Designing a minibinder against the DNA mismatch endonuclease Vsr

The target was Vsr from Actinomycetes, an endonuclease involved in repairing mismatched DNA, and the sequence used may represent one domain of it.

Target sequence: MSARMSRQHRRDTSPELALRRALHRRGLRYRVDATLPGIPRRRADVLFPRARLVVFVDGCFWHACPLHATQPAANGEWWRAKLEANVARDRDTDARLTASGWRVLRFWEHADMEAAAGAVETAWLAGRE

Starting minibinder, 63 residues: RRRRGTRRGRRRRRRRRREALVIFPQAMYQLVYTAIQQGKSEAKIRRIIRLVVRRFLRFVASL

A model of the two together, with the target as the first chain:
């Protein structure tokens, strides 16, 4: 553990938890870790069934975040192929959900989760009209 | 109420604000684009855009 963090009560607070807490404060009701509609074996980080809205929080390393993604010097081709496959899977998931009448929002794990929650709330409101 | 604080604290707050001003509009663009892809009527898309603008302005005012 870094000495810099000894004064704070360090806990593993996932980016997903930060988003969920912000959504909860806004009074939004959601499901977590739910199976995606029409896509068995894939799961939503946050799901709003009535609003037909799916939200993902993408890890920077595995989803090729432009700010934080790094390609290890060793096995560079393997890592590039892995990251490209993850991006392709994300695009496939989004396209299938959109074609089925769902809306998808993706946020990086480093995102300001209050801003993300505001965006989710706006999408939720738009889906309820 | 604003801290003159450490250089790190000031840079962190600027970064959060900058990120927030990117994240919200990007998500809202995606929302409108999806509505177009799904064939929503022009009237529905206009209502979504008005909601997005109103919500964005409220969000900006809260920063």
């Amino acid at each position: 553990m870094s000495a810099r963090m000894s004064r704070q009560h360090r806990r593993d607070t996932s980016p997903e938890l930060a988003l969920r807490r912000a959504l909860h404060r806004r009074g939004l009701r959601y499901r977590v870790d739910a199976t995606l509609p029409g896509i068995p074996r894939r799961r939503a980080d946050v799901l709003f069934p009535r609003a037909r809205l799916v939200v993902f929080v993408d890890g920077c390393f595995w989803h090729a975040c432009p700010l934080h993604a790094t390609q290890p010097a060793a096995n560079g081709e393997w890592w590039r192929a892995k990251l490209e496959a993850n991006v392709a899977r994300d695009r496939d998931t989004d396209a299938r959900l959109t074609a089925s009448g769902w809306r998808v929002l993706r946020f990086w794990e480093h995102a300001d989760m209050e801003a993300a929650a505001g965006a989710v709330e706006t999408a939720w409101l738009a889906g309820r009209e | 109420r604003r801290r003159r604080g450490t250089r790190r604290g000031r840079r962190r707050r600027r970064r959060r604000r900058r990120e927030a001003l990117v994240i919200f509009p990007q998500a809202m663009y995606q929302l409108v684009y999806t509505a177009i892809q799904q064939g929503k009527s022009e009237a529905k898309i206009r209502r979504i855009i008005r909601l997005v603008v109103r919500r964005f302005l409220r969000f900006v005012a809260s920063l």

The site on the target comprised a strand from Arg103 to Phe107, a loop carrying Asp112 and an alanine-rich helix from Glu114 to Ala126, with Thr98 and Glu129 at its margins. The starting binder met it with two helices. Helix 1 reached the target's strand, loop and helix, while helix 2 lay mainly along the target's helix.

All structures and outcomes were computed, so the effects on binding, however believable, remain unmeasured predictions. In each round, a script made substitutions in the best binder so far, called the working design, and the variant was compared with it.

Round 1. Changing Arg47 to Ile and Arg55 to Leu, both in helix 2, made the modelled interaction much weaker. Arg55 had formed a salt bridge with target Glu121 and a hydrogen bond to target Thr122, whereas Arg47 only grazed target Glu129. The variant could not be placed reliably. Leucine can make neither polar bond, a plausible cause, although the two substitutions were not separated.

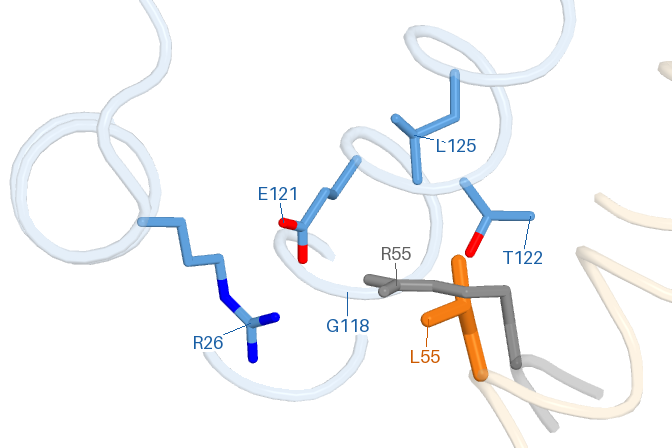
Arg55 to Leu, overlaid on the earlier pose near target Glu121, Thr122 and Leu125, with the old side chain gray, the new one orange and target residues blue. Here and below, any dashes link polar atoms that lie close in one sampled model; the text follows the consensus of the predictions, so the two can differ.

Round 2. With Phe24 to Leu and Leu31 to Lys in helix 1, the design came out far behind in the prediction. Phe24 had covered target Gly118 and Ala119, and Leu31 had rested against target Arg103 and Ala123. No dependable pose emerged. Removing a broad ring from these small residues, or bringing a charge close to the target's arginine, may have spoiled the fit.

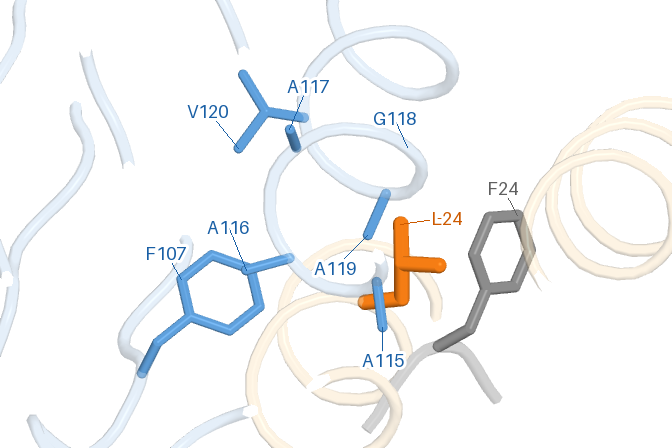
Phe24 to Leu, overlaid on the earlier pose near target Ala115, Gly118 and Ala119.

Round 3. A single substitution in helix 2, Phe59 to His, made the modelled interaction much stronger. Both rings lay against target Ala115. Elsewhere, binder Glu19 gained a hydrogen bond to the backbone of target Asp112 and binder Phe24 reached target Ala115, while binder Ala27 and Met28 lost their packing. A smaller, more polar ring may have suited the neighborhood of target Glu114, though the unchanged local contact explained little. This variant became the working design.

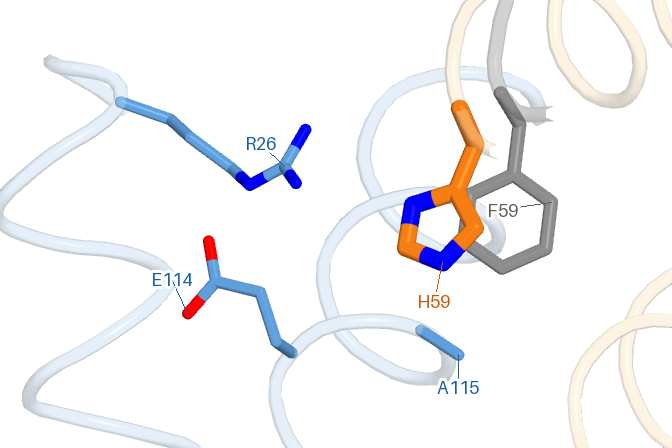
Phe59 to His, with target Arg26, Glu114 and Ala115.

Round 4. Arg16 to His and Ile23 to Val, both in helix 1, left the design behind in the prediction. Arg16 had made a salt bridge with target Asp112, which His16 hardly reached, and binder Glu19 also lost its hold there. Val23 stayed against target Phe107, Ala111 and Ala115 but traded Asp112 for Ala116. The cost probably came from loosening the grip on this acidic loop residue, since histidine is shorter than arginine and mostly uncharged.

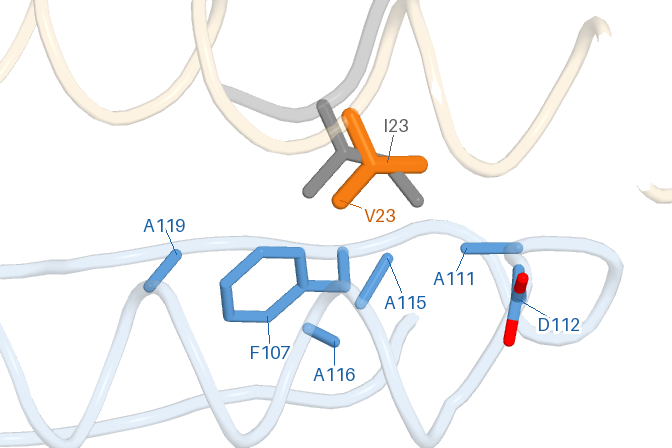
Ile23 to Val, with target Phe107, Ala111, Asp112, Ala115 and Ala116.

Round 5. After Ile45 to Val in helix 2, the modelled interaction got much weaker. Ile45 had made no lasting contact with the target, so the interface did not explain why the variant lacked a reliable pose. The longer side chain may have supported the binder's own fold.

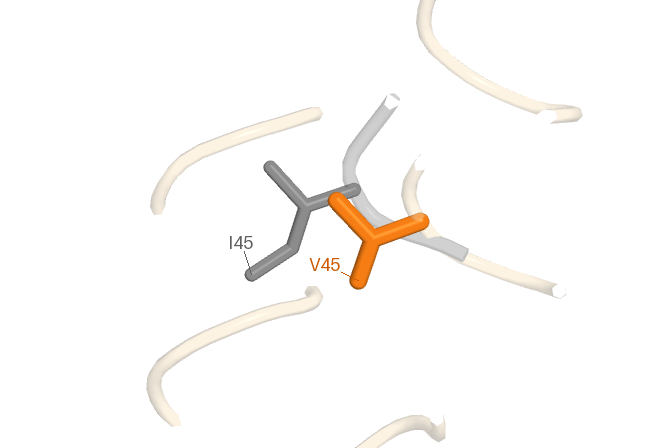
Ile45 to Val, with no target residue near enough to be drawn.

Round 6. Leu31 to Met put the design far behind in the prediction. Leucine had sat between Leu105 on the target's strand and Ala123 on its helix, and the methionine variant had no trustworthy placement. Both side chains are hydrophobic, which suggested that leucine's compact, branched shape mattered too.

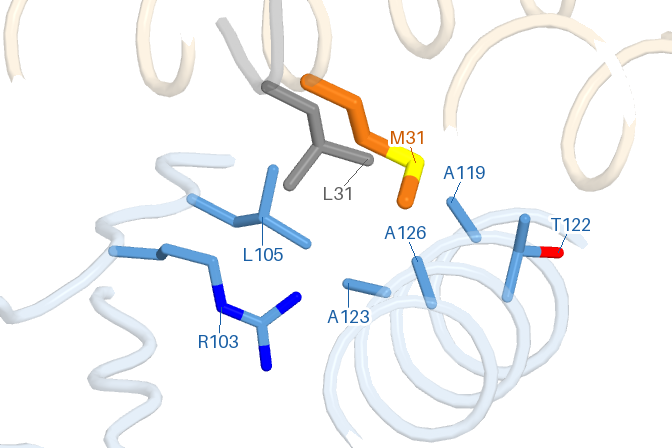
Leu31 to Met, overlaid on the earlier pose near target Arg103, Leu105 and Ala123.

Round 7. Gln38 to Leu in helix 1 was combined with Leu51 to Arg in helix 2, and the modelled interaction weakened sharply. Gln38 had hydrogen-bonded to the backbone of target Thr98 and Trp102, while Leu51 had leaned on target Thr122, Leu125 and Ala126. The variant's position was uncertain. Either removing the amide or putting a charge on a largely nonpolar patch could have been responsible.

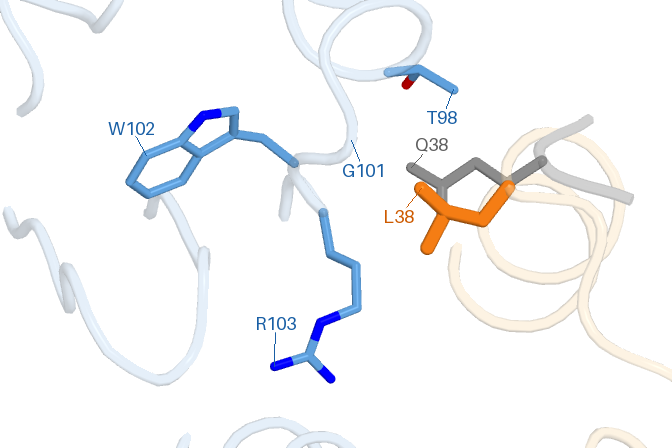
Gln38 to Leu, overlaid on the earlier pose near target Thr98, Gly101 and Trp102.

Round 8. With Arg16 to Lys and Thr34 to Gln in helix 1, the design came out ahead in the prediction. Lys16 preserved the salt bridge to target Asp112. Thr34 had touched only target Arg103, but the longer Gln34 also reached target Thr98 and Val104, hydrogen-bonding to the latter's backbone. Binder Gln26 gained a bond to the backbone of target Arg106 as well. Better attachment to the strand was a likely explanation, although neither substitution was tested alone. Both joined His59 in the working design.

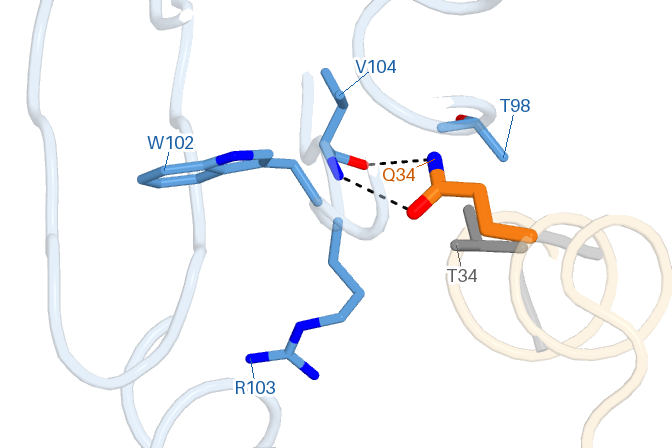
Thr34 to Gln, with target Thr98, Trp102, Arg103 and Val104.

Round 9. Changing Gln38 to Tyr gave a much weaker modelled interaction. The glutamine had fitted against target Thr98 and Gly101 and bonded to the nearby backbone, whereas the variant found no convincing pose. Tyrosine can hydrogen-bond, but its bulky ring probably could not present a polar group where the amide had been.

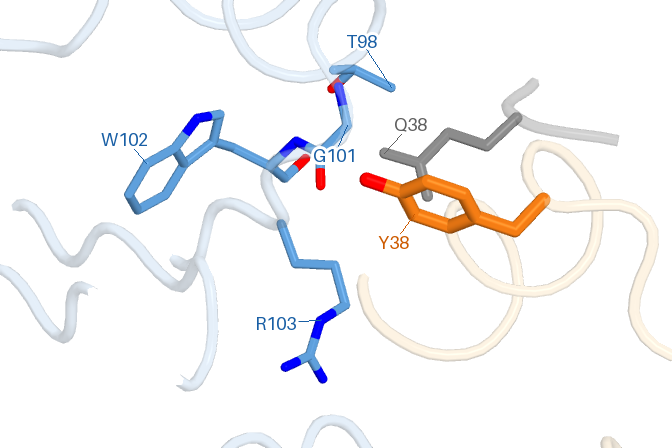
Gln38 to Tyr, with target Thr98, Gly101, Trp102 and Arg103.

Round 10. Glu19 to Arg, a charge reversal in helix 1, came out behind in the prediction. Glu19 had lain against target Asp112 despite their like charges. Arg19 formed no salt bridge there and merely brushed target His110, while binder Gln26 lost its bond to target Arg106. An opposite charge apparently offered little when the side chain did not settle beside its potential partner.

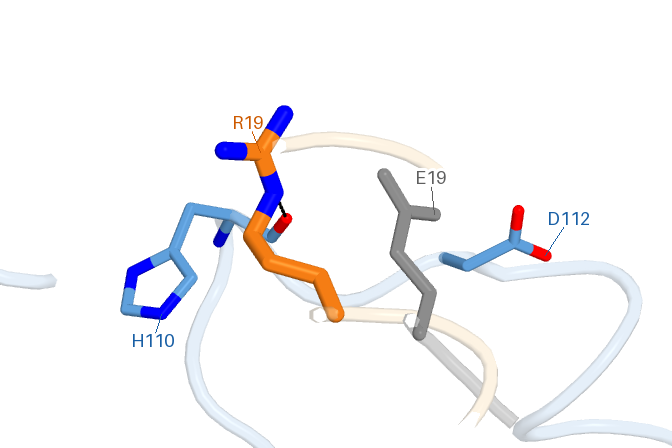
Glu19 to Arg, with target His110 and Asp112.

Round 11. When Leu31 was changed to Ile, the modelled interaction got much weaker. Both isomers touched target Arg103, Leu105 and Ala123, so the local contacts did not explain it. Despite some new packing elsewhere, the salt bridge from binder Lys16 to target Asp112 disappeared, as did the bond from binder Gln26 to target Arg106. Branching closer to the backbone may have altered how helix 1 sat.

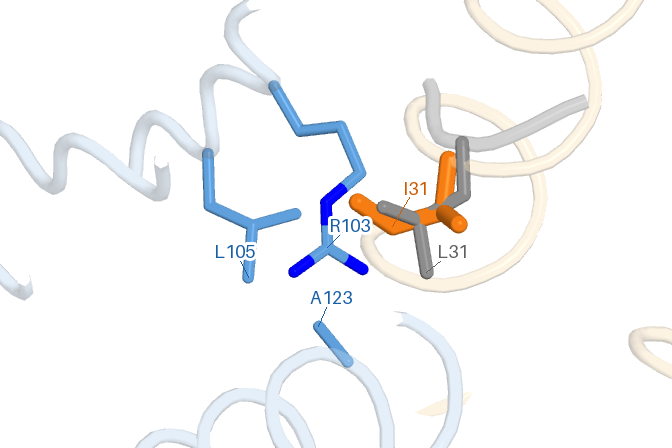
Leu31 to Ile, with target Arg103, Leu105 and Ala123.

Round 12. Gln34 to Asn and Arg55 to Asn shortened a side chain on each helix, and the design fell behind in the prediction. Asn34 kept the backbone bond to target Val104 and added a hydrogen bond to target Thr98, but packed only against target Arg103. Asn55 bonded to target Thr122, giving up the salt bridge to target Glu121 and contact with target Leu125. The new hydrogen bonds seemingly did not repay the lost packing and charge pairing.

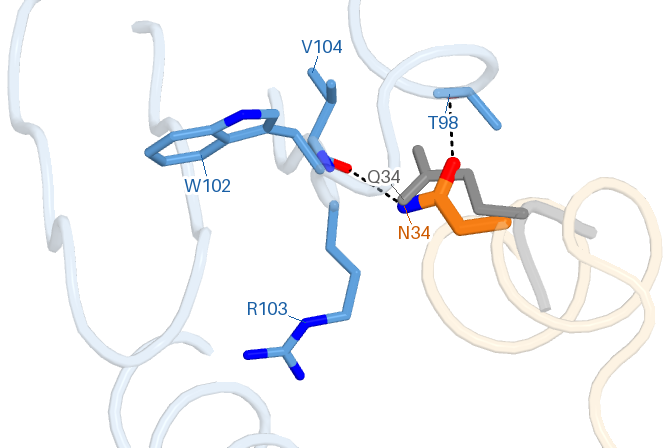
Gln34 to Asn, with target Thr98, Arg103 and Val104.

Round 13. On its own, Gln34 to Met weakened the modelled interaction. Methionine still touched target Thr98, Arg103 and Val104, but could not reproduce the hydrogen bond to the Val104 backbone. Binder Gln30 also lost its bond to the backbone of target Arg106. This suggested that the amide contributed something beyond filling space.

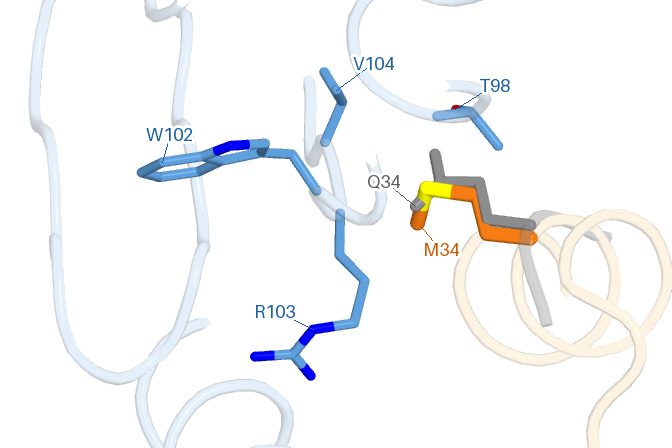
Gln34 to Met, with target Thr98, Arg103 and Val104.

Round 14. The helix 1 pair Ala20 to Val and Phe24 to His came out far behind in the prediction. Ala20 had only skimmed target Ala115, while Phe24 had spread over target Ala115, Gly118 and Ala119. No reliable complex was obtained. A polar ring may have suited this nonpolar surface poorly, or the added bulk of valine may have crowded it.

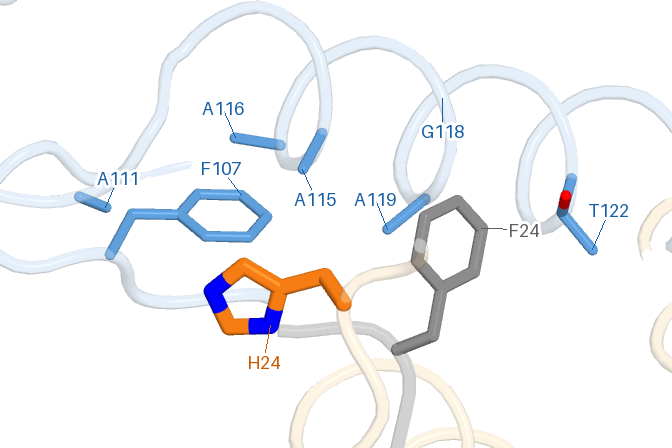
Phe24 to His, with target Phe107, Ala115, Gly118 and Ala119.

Round 15. Leu31 to Tyr, together with Gln37 to Leu in the same helix, made the modelled interaction far weaker. Leu31 had nestled among target Arg103, Leu105 and Ala123, whereas Gln37 scarcely met target Thr98. The variant's placement was unresolved. Given the earlier single substitutions at position 31, the large tyrosine ring was the likelier cause.

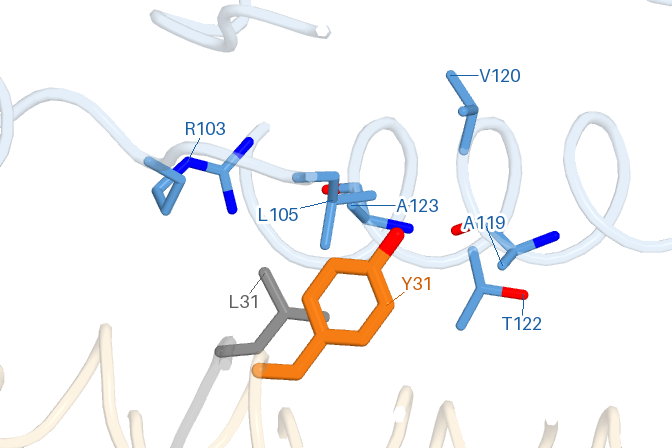
Leu31 to Tyr, overlaid on the earlier pose near target Arg103, Leu105 and Ala123.

Round 16. Carrying Ile23 to Leu and Gln34 to Ile, the design finished far behind in the prediction. Ile23 had pressed against target Phe107, Asp112 and Ala115, and Gln34 had bonded to the backbone of target Val104. Isoleucine cannot supply that bond, and leucine may have fitted differently at position 23, but without a credible pose neither effect could be confirmed.

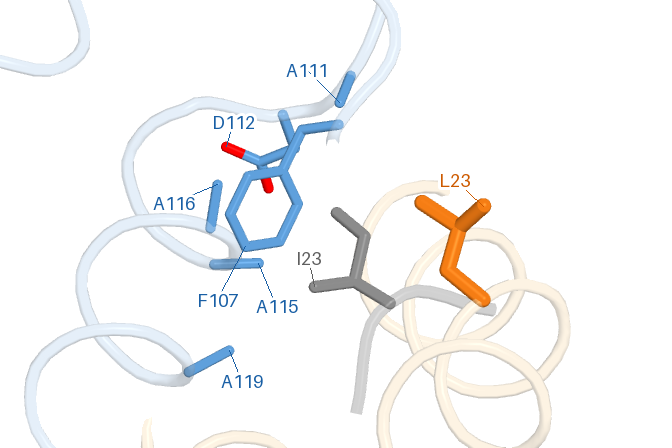
Ile23 to Leu, overlaid on the earlier pose near target Phe107, Asp112 and Ala115.

Round 17. Glu19 to Gln with Ile23 to Val left the modelled interaction about the same. Gln19 removed the like-charge pairing with target Asp112 and hydrogen-bonded to its backbone. Val23 remained on target Phe107 and Ala115, again exchanging Asp112 for Ala116. Both substitutions may have been neutral, or their effects may have cancelled. Neither was carried forward.

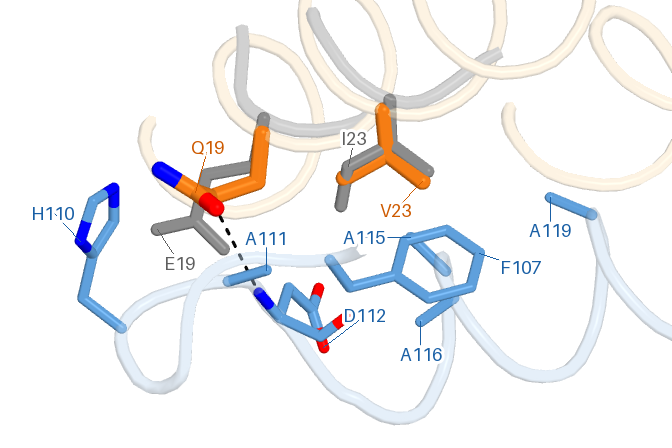
Ile23 to Val and Glu19 to Gln, with target Phe107, Asp112, Ala115 and Ala116.

Round 18. Pairing Ile23 to Val with Gln34 to Asn put the design far behind in the prediction. Val23 still met target Phe107 and nearby alanines, but Asn34 hardly reached target Thr98, Arg103 and Val104, where glutamine had packed. Binder Lys16 and Glu19 lost their hold on target Asp112, and binder Gln26 its bond to target Arg106. Shortening both side chains may have loosened helix 1 along its length.

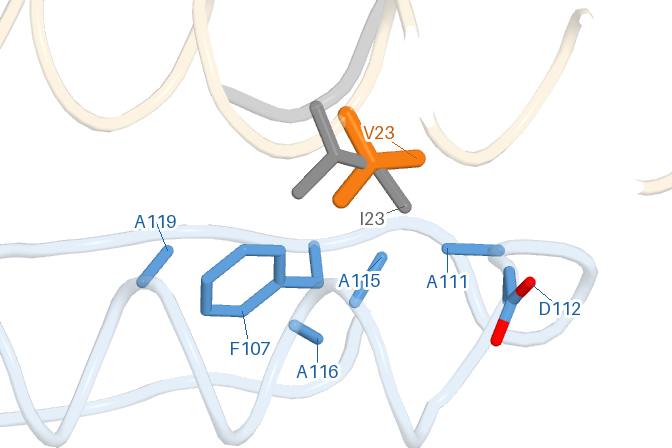
Ile23 to Val, with target Phe107, Ala111, Ala115 and Ala116.

Round 19. After Gln26 to Glu in helix 1, the modelled interaction became much weaker. Gln26 had hydrogen-bonded to the backbone of target Arg106, whereas Glu26 made no persistent contact and the binder shifted. Glutamate has nearly the same shape but is charged and lacks the amide's hydrogen-bond donor, which the strand probably required.

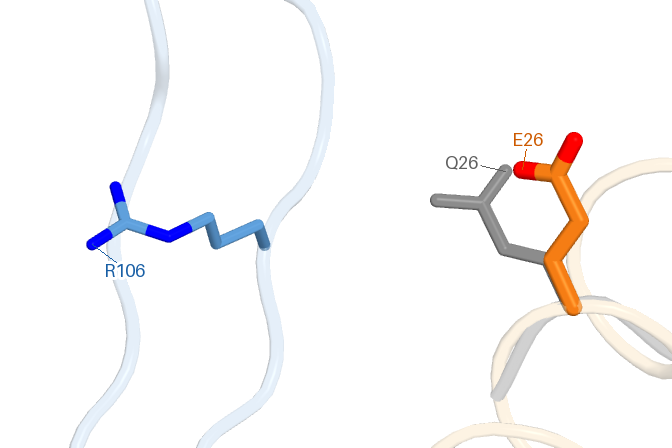
Gln26 to Glu, with target Arg106.

The best design overall was the working design from round 8, carrying Arg16 to Lys, Thr34 to Gln and Phe59 to His. It came out far ahead of the start in the prediction, and its interface was modelled with confidence.

Final sequence: RRRRGTRRGRRRRRRKRREALVIFPQAMYQLVYQAIQQGKSEAKIRRIIRLVVRRFLRHVASL

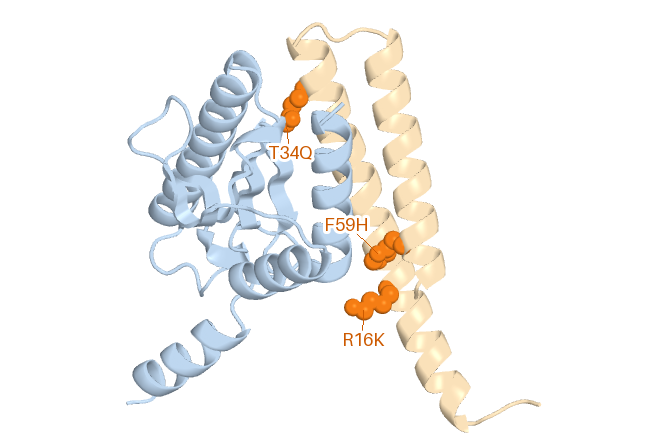
The final complex, with the target pale blue, the binder pale orange and side chains that differ from the start as orange spheres.

Against this target, the predictions favored glutamines at binder positions 26, 30, 34 and 38, whose amides bonded to the target backbone at Arg106, Val104, Trp102 and Thr98. Beside them, they favored closely fitted hydrophobic side chains: Ile23 on target Phe107, Phe24 over target Gly118 and Ala119, Leu51 on the target helix, and particularly Leu31 between target Leu105 and Ala123. At the edges, the preferred design had positive charges at positions 16 and 55, paired with target Asp112 and Glu121, and histidine rather than phenylalanine at 59. The evidence for positions 16, 23, 24, 51 and 55 came from paired substitutions, and that for position 30 from contacts alone.

The predictions disfavored exchanging the backbone-binding glutamines for acidic, aromatic or nonpolar residues, and every variant with a shorter side chain at 34 fell behind. They also argued against arginine at 19 and against assuming that conservative changes were safe, since methionine or isoleucine at 31 and valine at 45 each made the modelled interaction much weaker.